The starting design is a 67-residue helical minibinder that sets three of its helices against a short helix and the neighboring loops of bacterial dihydroneopterin aldolase. All structures and outcomes here are computed rather than measured, so real binding may differ.

Target: MDTIFLSEVKVETRLGVPDWERLTPQTIILDIEIGMPHSSSCQTDAIEDTIDYGQVVTRIRKTLKEHSFKLVEALAEHVCQIILKEFGAPWVKIKVAKPGILPGLKALGVMIERRQKA

Starting binder: SRERRELRRLIRAALRRPDAYLEEARRRIARYLAYEYGAELEYAEYYVQNLPDFEKKLREYLAVLQQ

Predicted starting complex, target first:
Amino acid sequence: MDTIFLSEVKVETRLGVPDWERLTPQTIILDIEIGMPHSSSCQTDAIEDTIDYGQVVTRIRKTLKEHSFKLVEALAEHVCQIILKEFGAPWVKIKVAKPGILPGLKALGVMIERRQKA
Amino acid sequence: SRERRELRRLIRAALRRPDAYLEEARRRIARYLAYEYGAELEYAEYYVQNLPDFEKKLREYLAVLQQ
């Protein structure tokens, strides 16, 4: 399956289990792979034949500004479901990273993969 | 409250004079998180020290302190 990828998408959101982590927005880093339902846009050069990844980024930034999550995996699931349900993707893989949270770590986060159900 | 007013004043000073007040603002914000919200102090200090774009964070914390 051909994929569209979005690398190092920086998003501001409120995230964390302790309340004090959610007092102010924090920047997280998303890496997203989106399955293409078919490759016809590779031949037609038509945006209606592909997933509009510009609008995907806009939608993600909007929803993560409006929602607050405690768990990184809940945030990751939320984003995946938007891409599957609102953008009609057959498949999505996301990595959500919180940089600079623990001493000795560059980042921590989750990587999840979801598929459209029949 | 005097502590919130003093912290707001320090944040405004750090926004005007980062070279003079930025490190004090980091320490005082970490203490605010620990004392008002129960964060573990050393973890709060590490968290605040590693916040990117700290001048923007100062403005965000100022808004929190103003309710």

The binder's Leu33, Tyr37, Ala39, Tyr43 and Tyr47 gather around target Trp20, while its Tyr46 lies along the target loop from Gly100 to Pro103. Binder helix 4 covers target Leu23, Thr24 and Pro25 and brings both Lys56 and Glu60 near target Glu12. Each variant is built on, and compared with, the best design so far, which I'll call the template.

With Y47R+Y61F in place, the binder is predicted to fall far below the template. Binder Tyr47 had rested against target Trp20 and Ile101, and Tyr61 against target Thr24, but the variant cannot be docked reliably. A charge probably suits those nonpolar neighbors less than a ring does, though the two swaps aren't separated.

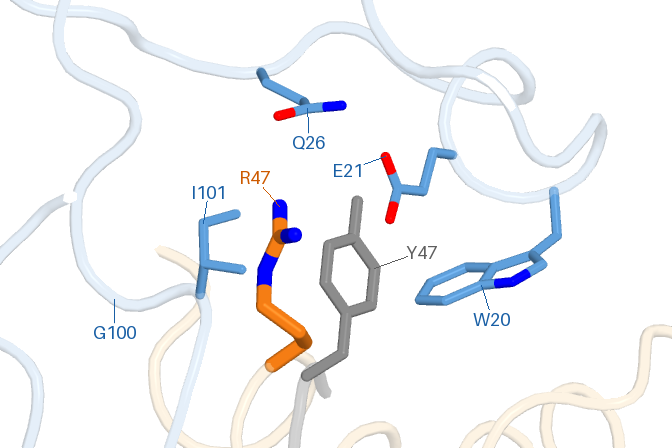
Y47R near target Trp20 and Ile101, with the old side chain gray, the new one orange and target residues blue. Dashes in these pictures mark polar contacts in a single prediction; only those that persist from model to model count as bonds in the text.

If Y46F is applied, predicted binding stays about flat, and the template is unchanged. The ring still covers target Ile101, Leu102 and Pro103 but leaves Gly100, and binder Tyr47 slips off target Ile101. In this background, the hydroxyl seems to add little.

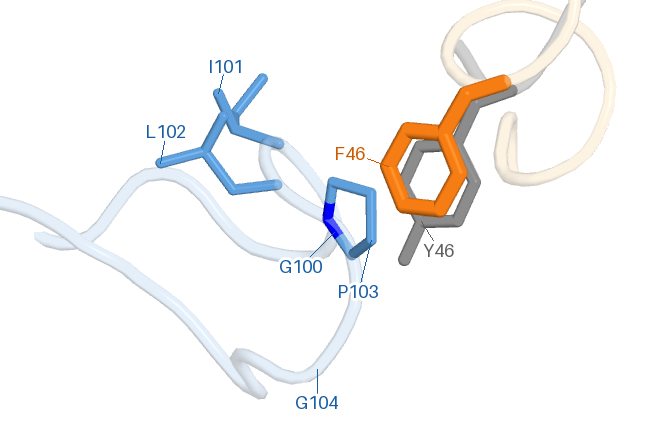
Y46F beside the target loop from Gly100 to Gly104.

Y43Q+D53N seems to help predicted binding a lot, and it becomes the template. Tyr43, in helix 3, had touched target Trp20, Ile101 and Leu102. Glutamine keeps Trp20, reaches Pro103 and hydrogen bonds to the Ile101 backbone, while binder Tyr46 gains a bond to the backbone of target Leu105. Loops often leave backbone groups free to pair with an amide. Position 53 makes no lasting contact either way, so Gln43 is the likelier contributor.

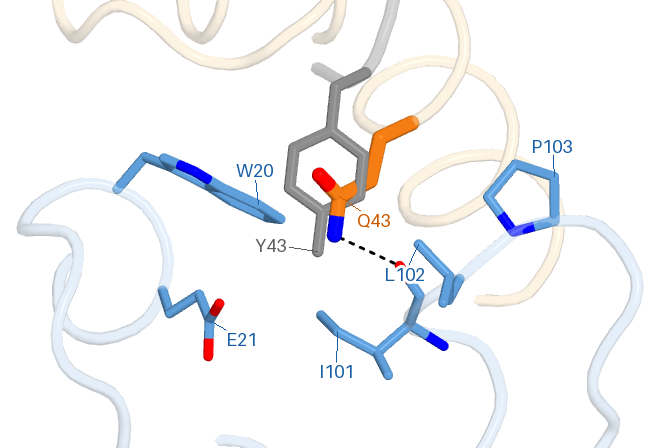
Y43Q among target Trp20, Ile101, Leu102 and Pro103.

In the modelled complex, L33R+E42A+Y47H binds far less favorably than the template. Binder Leu33 and Tyr47 had flanked target Trp20, and Glu42 had leaned on target Pro103. No dependable placement remains, perhaps because the surface facing the tryptophan has become too polar.

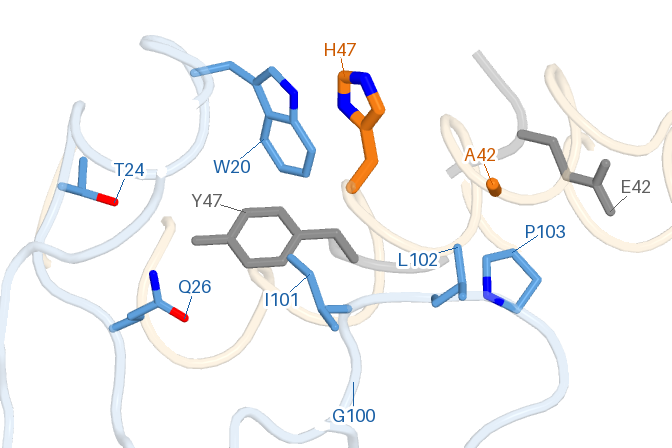
Y47H and E42A laid onto the earlier pose, near target Trp20, Ile101 and Pro103.

With Q43Y+K56Y, the binder is expected to underperform the template by a wide margin. Tyr43 touches target Leu102 and Pro103 but gives up Trp20 and the Ile101 backbone bond. Position 56 loses its salt bridge to target Glu12, although binder Lys57 takes that over. New contacts from binder Tyr37 and Tyr47 apparently don't compensate, which fits a useful role for glutamine at 43.

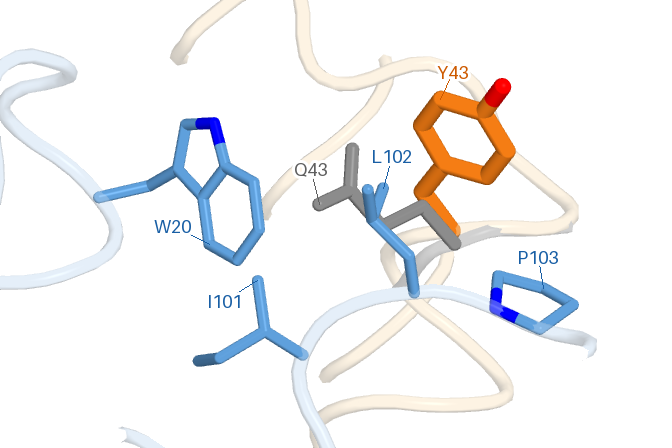
Q43Y with target Trp20, Ile101, Leu102 and Pro103.

Apply Y47N+E60T and computed binding drops sharply, leaving the binder's position uncertain. Asparagine is probably too small and polar to span target Trp20 and Ile101 as tyrosine did. Threonine removes a negative charge near target Glu12, but also shortens a side chain that covered target Thr24 and Pro25.

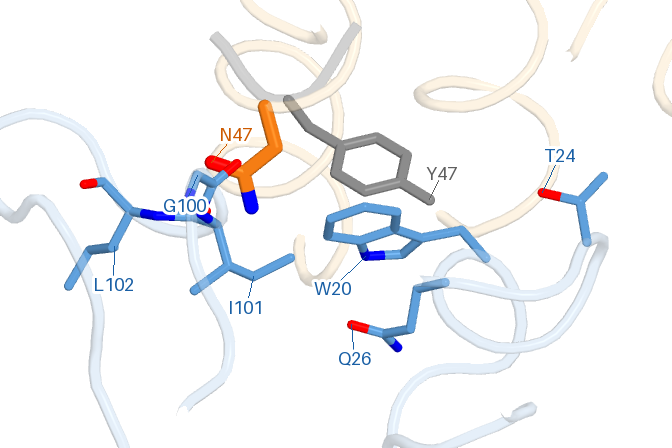
Y47N overlaid on the earlier pose, near target Trp20, Gln26 and Ile101.

Q43R+Y47F+Q66E appears to hurt binding in the prediction. Arg43 forms a salt bridge with target Glu21 but loses Pro103 and the Ile101 backbone bond. Phe47 keeps target Trp20 and Ile101 and adds Gln26, while position 66 stays off the interface. I suspect the salt bridge is a poor trade for what glutamine did, but the swaps aren't isolated.

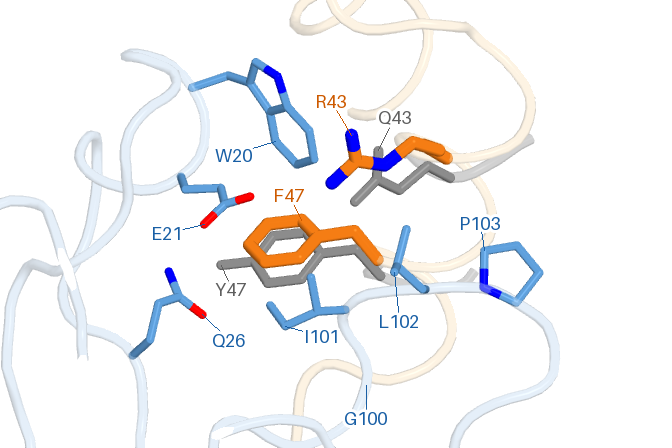
Q43R and Y47F near target Trp20, Glu21, Gln26 and Ile101.

The Y37I+K57D+E60L variant is modelled as binding much less favorably, with no convincing docked arrangement. Tyr37 had covered target Trp20 and Leu23, and Lys57 had hydrogen bonded to target Thr24 and the Pro25 backbone. Aspartate cannot donate such bonds and adds an acid near target Glu12, which may outweigh any relief from removing binder Glu60.

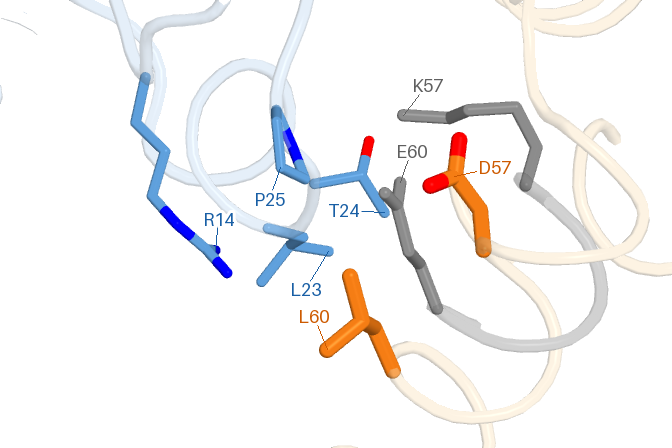
E60L and K57D near target Arg14, Leu23, Thr24 and Pro25.

With Q43M alone, the binder trails far behind the template in the prediction. Methionine touches target Trp20 and Leu102, but the Pro103 contact and the Ile101 backbone bond are gone. Since it is close to glutamine in size, this single swap suggests that the site rewards the amide more than simple nonpolar filling.

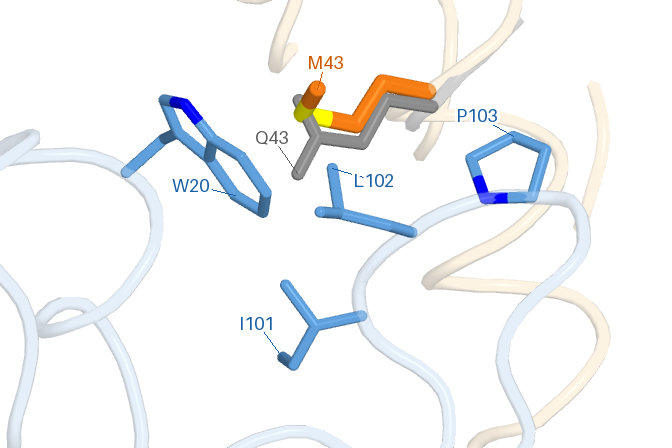
Q43M beside target Trp20, Ile101 and Leu102.

If A20I+Y47F+E60Y is applied, predicted binding goes up, and all three swaps carry forward. Phe47 holds target Trp20 and Ile101 and adds Gln26. Tyr60 covers target Thr24 and Pro25 as glutamate did, without a like charge near Glu12. The salt bridge to that residue passes from binder Lys56 to Lys57, which lets go of target Thr24. Binder position 20 makes no steady contact. Reduced repulsion is a plausible explanation, though no one swap can claim the gain.

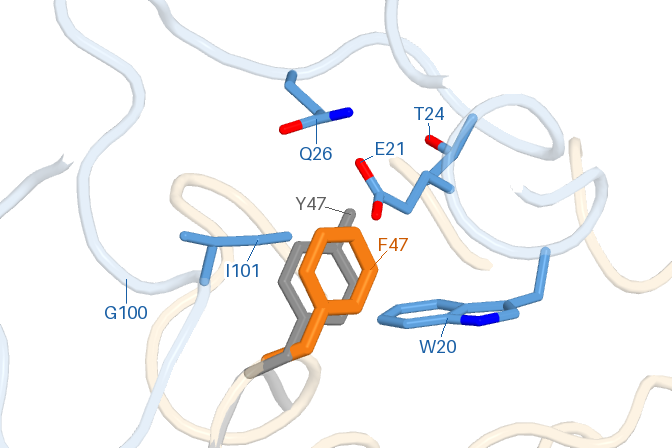
Y47F among target Trp20, Gln26 and Ile101.

F47Y+L51M+R59K looks about neutral for computed binding and isn't kept. Tyr47 retains target Trp20 and Ile101 but drops Gln26. In the binder's loop, Met51 settles on target Thr24, which leucine only grazed, and position 59 stays out of contact. Either ring seems acceptable at 47, hinting that the previous gain owes more to the other swaps.

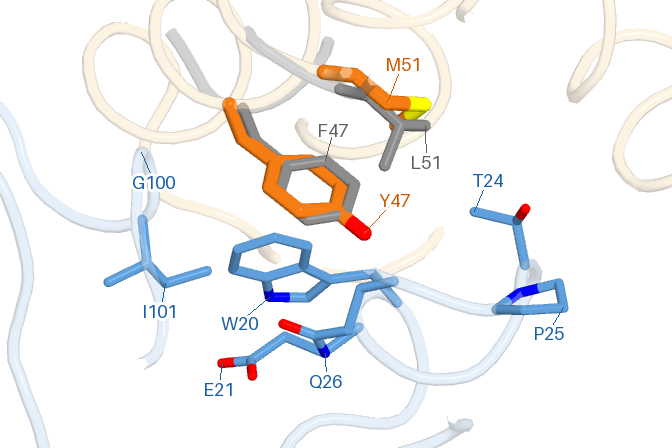
F47Y and L51M near target Trp20, Thr24, Gln26 and Ile101.

In the computed complex, L33F+A39K binds far less favorably than the template and has no trustworthy pose. Both original side chains touched target Trp20. A bulkier ring in helix 2 and a long, charged residue in the following loop could crowd the space the tryptophan occupies.

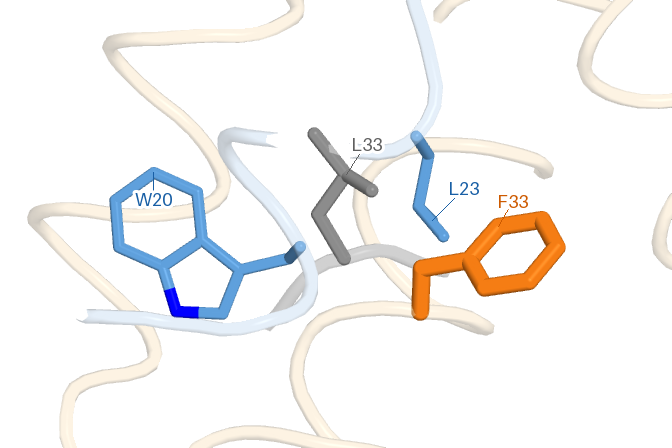
L33F next to target Trp20 and Leu23.

With Y35R in place, the binder is predicted to underperform the template. Neither residue at this helix 2 position contacts the target steadily, yet binder Gln43 loses target Pro103 and its Ile101 backbone bond, and binder Tyr37 leaves target Asp19. Phe47 gains target Glu21. The effect looks indirect, and the contacts don't show its cause.

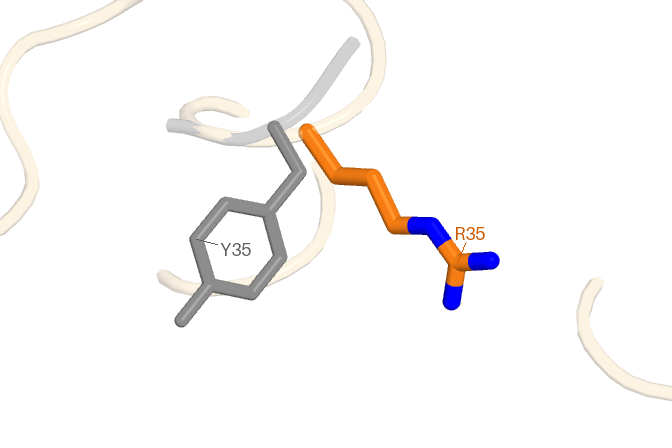
Y35R, with no target residue close enough to be drawn.

Make E42F+F47S and expected binding falls steeply, with no clear way for the binder to sit. Serine removes the ring that lay against target Trp20, Gln26 and Ile101, while Phe42 adds bulk where glutamate met target Pro103. The lost ring is my first suspect, given the earlier polar swaps at 47.

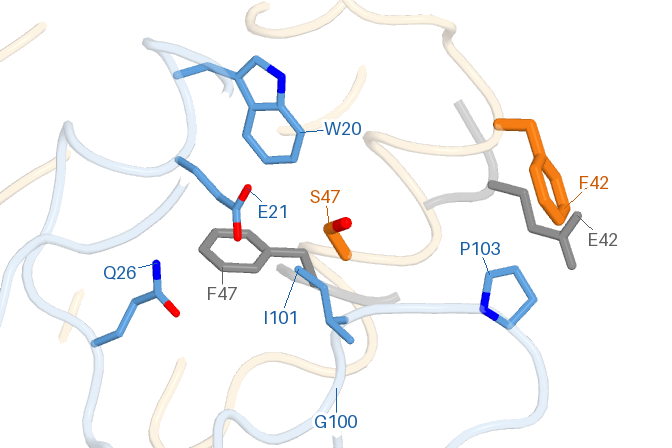
F47S and E42F near target Trp20, Ile101 and Pro103.

Y46I+F47Y+K57F seems to hurt modelled binding badly, and the docking becomes unreliable. Tyrosine at 47 was tolerated before, which points to the other two swaps. Isoleucine lacks the broad ring and hydroxyl that Tyr46 offered the target loop. Phenylalanine cannot replace the bonds from Lys57 to target Glu12 and the Pro25 backbone.

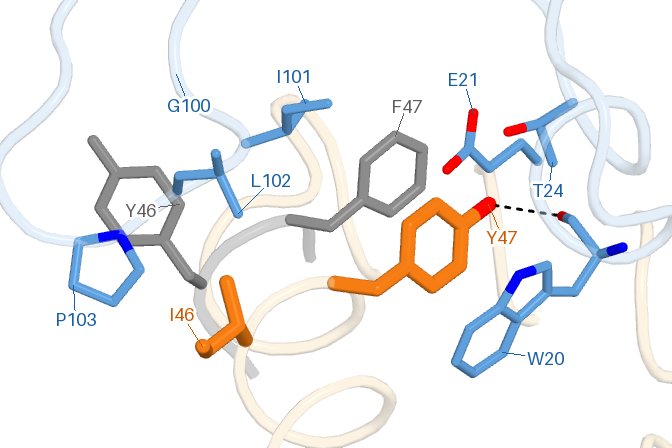
F47Y and Y46I with target Trp20 and the loop from Gly100 to Pro103.

The A39M+Q43W+K57H variant is computed to bind much less favorably than the template. Met39 still touches target Trp20, and Trp43 keeps glutamine's contacts, including the Ile101 backbone bond, so that bond alone is no guarantee. His57 trades target Glu12 and Pro25 for a hydrogen bond to Thr24. Binder Leu33 also leaves target Trp20 and Glu42 leaves target Pro103, possibly displaced by their larger neighbors.

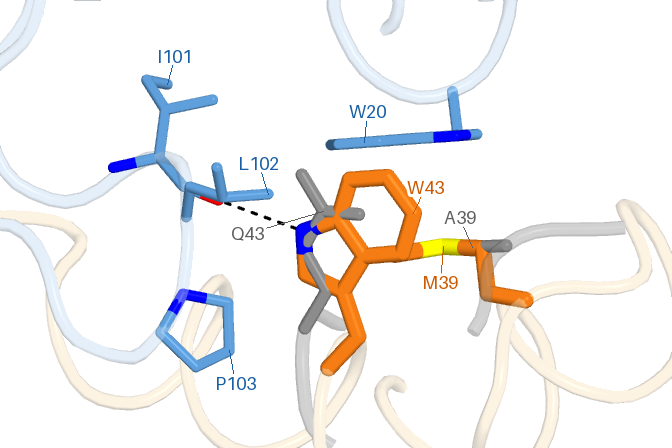
Q43W and A39M around target Trp20, Ile101 and Pro103.

With P52Q, the binder is predicted to outperform the template and replaces it. Proline in the loop between helices 3 and 4 only brushed target Thr27, whereas glutamine rests against it, and binder Asn50 now meets target Gly100. Longer reach or a freer backbone could explain the gain, since no new hydrogen bond appears.

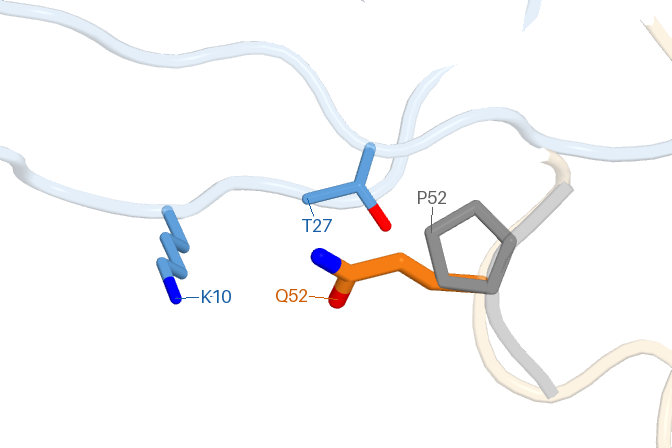
P52Q near target Lys10 and Thr27.

If L33M+Y46F+R59P is applied, predicted binding goes down. Met33 keeps target Trp20. Phe46 still covers the target loop but cannot bond to the Leu105 backbone, an interaction that wasn't there to lose when Y46F was first tried. Binder Gln43 also leaves target Pro103. Pro59 makes no steady contact but may distort helix 4, so the cause remains open.

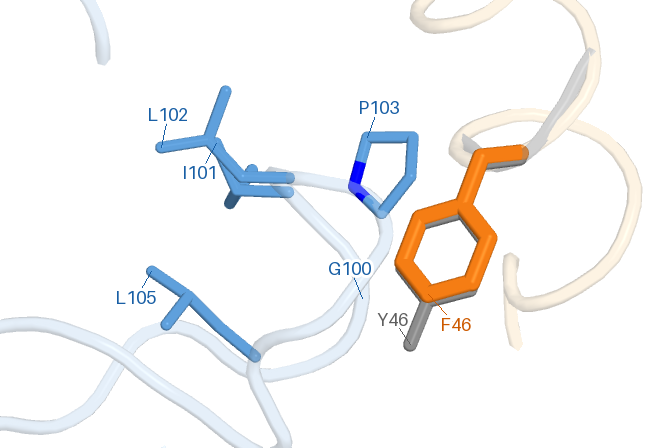
Y46F beside target Gly100 through Pro103 and Leu105.

The best design overall carries A20I+Y43Q+Y47F+P52Q+D53N+E60Y. It is predicted to bind far better than the start, and its interface is modelled with confidence.

Final binder: SRERRELRRLIRAALRRPDIYLEEARRRIARYLAYEYGAELEQAEYFVQNLQNFEKKLRYYLAVLQQ

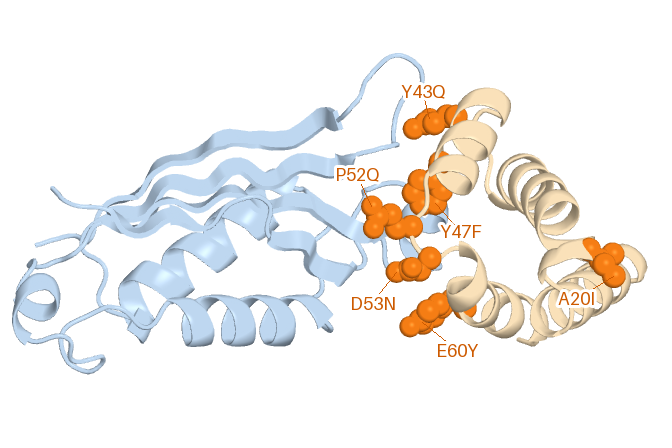
The final complex, with the target pale blue, the binder pale orange and side chains that differ from the start as orange spheres.

The predictions favor a largely nonpolar cradle for target Trp20, built from binder Leu33, Tyr37, a small Ala39 and either phenylalanine or tyrosine at 47. Along the target loop from Gly100 to Leu105, they favor side chains that both pack and hydrogen bond to backbone, namely glutamine at 43 and probably tyrosine at 46. Glutamine at 52 is preferred to proline beside target Thr27. On helix 4, the favored arrangement pairs Lys57 with target Glu12 and the Pro25 backbone, while an uncharged Tyr60 joins Tyr61 and Val64 over target Leu23 to Pro25.

The clearest things to avoid are methionine at 43 and arginine at 35, each tested alone. Combined swaps also argue against small or charged residues or histidine at 47, added bulk or charge at 33, 39 and 43, and giving up the lysine at 57.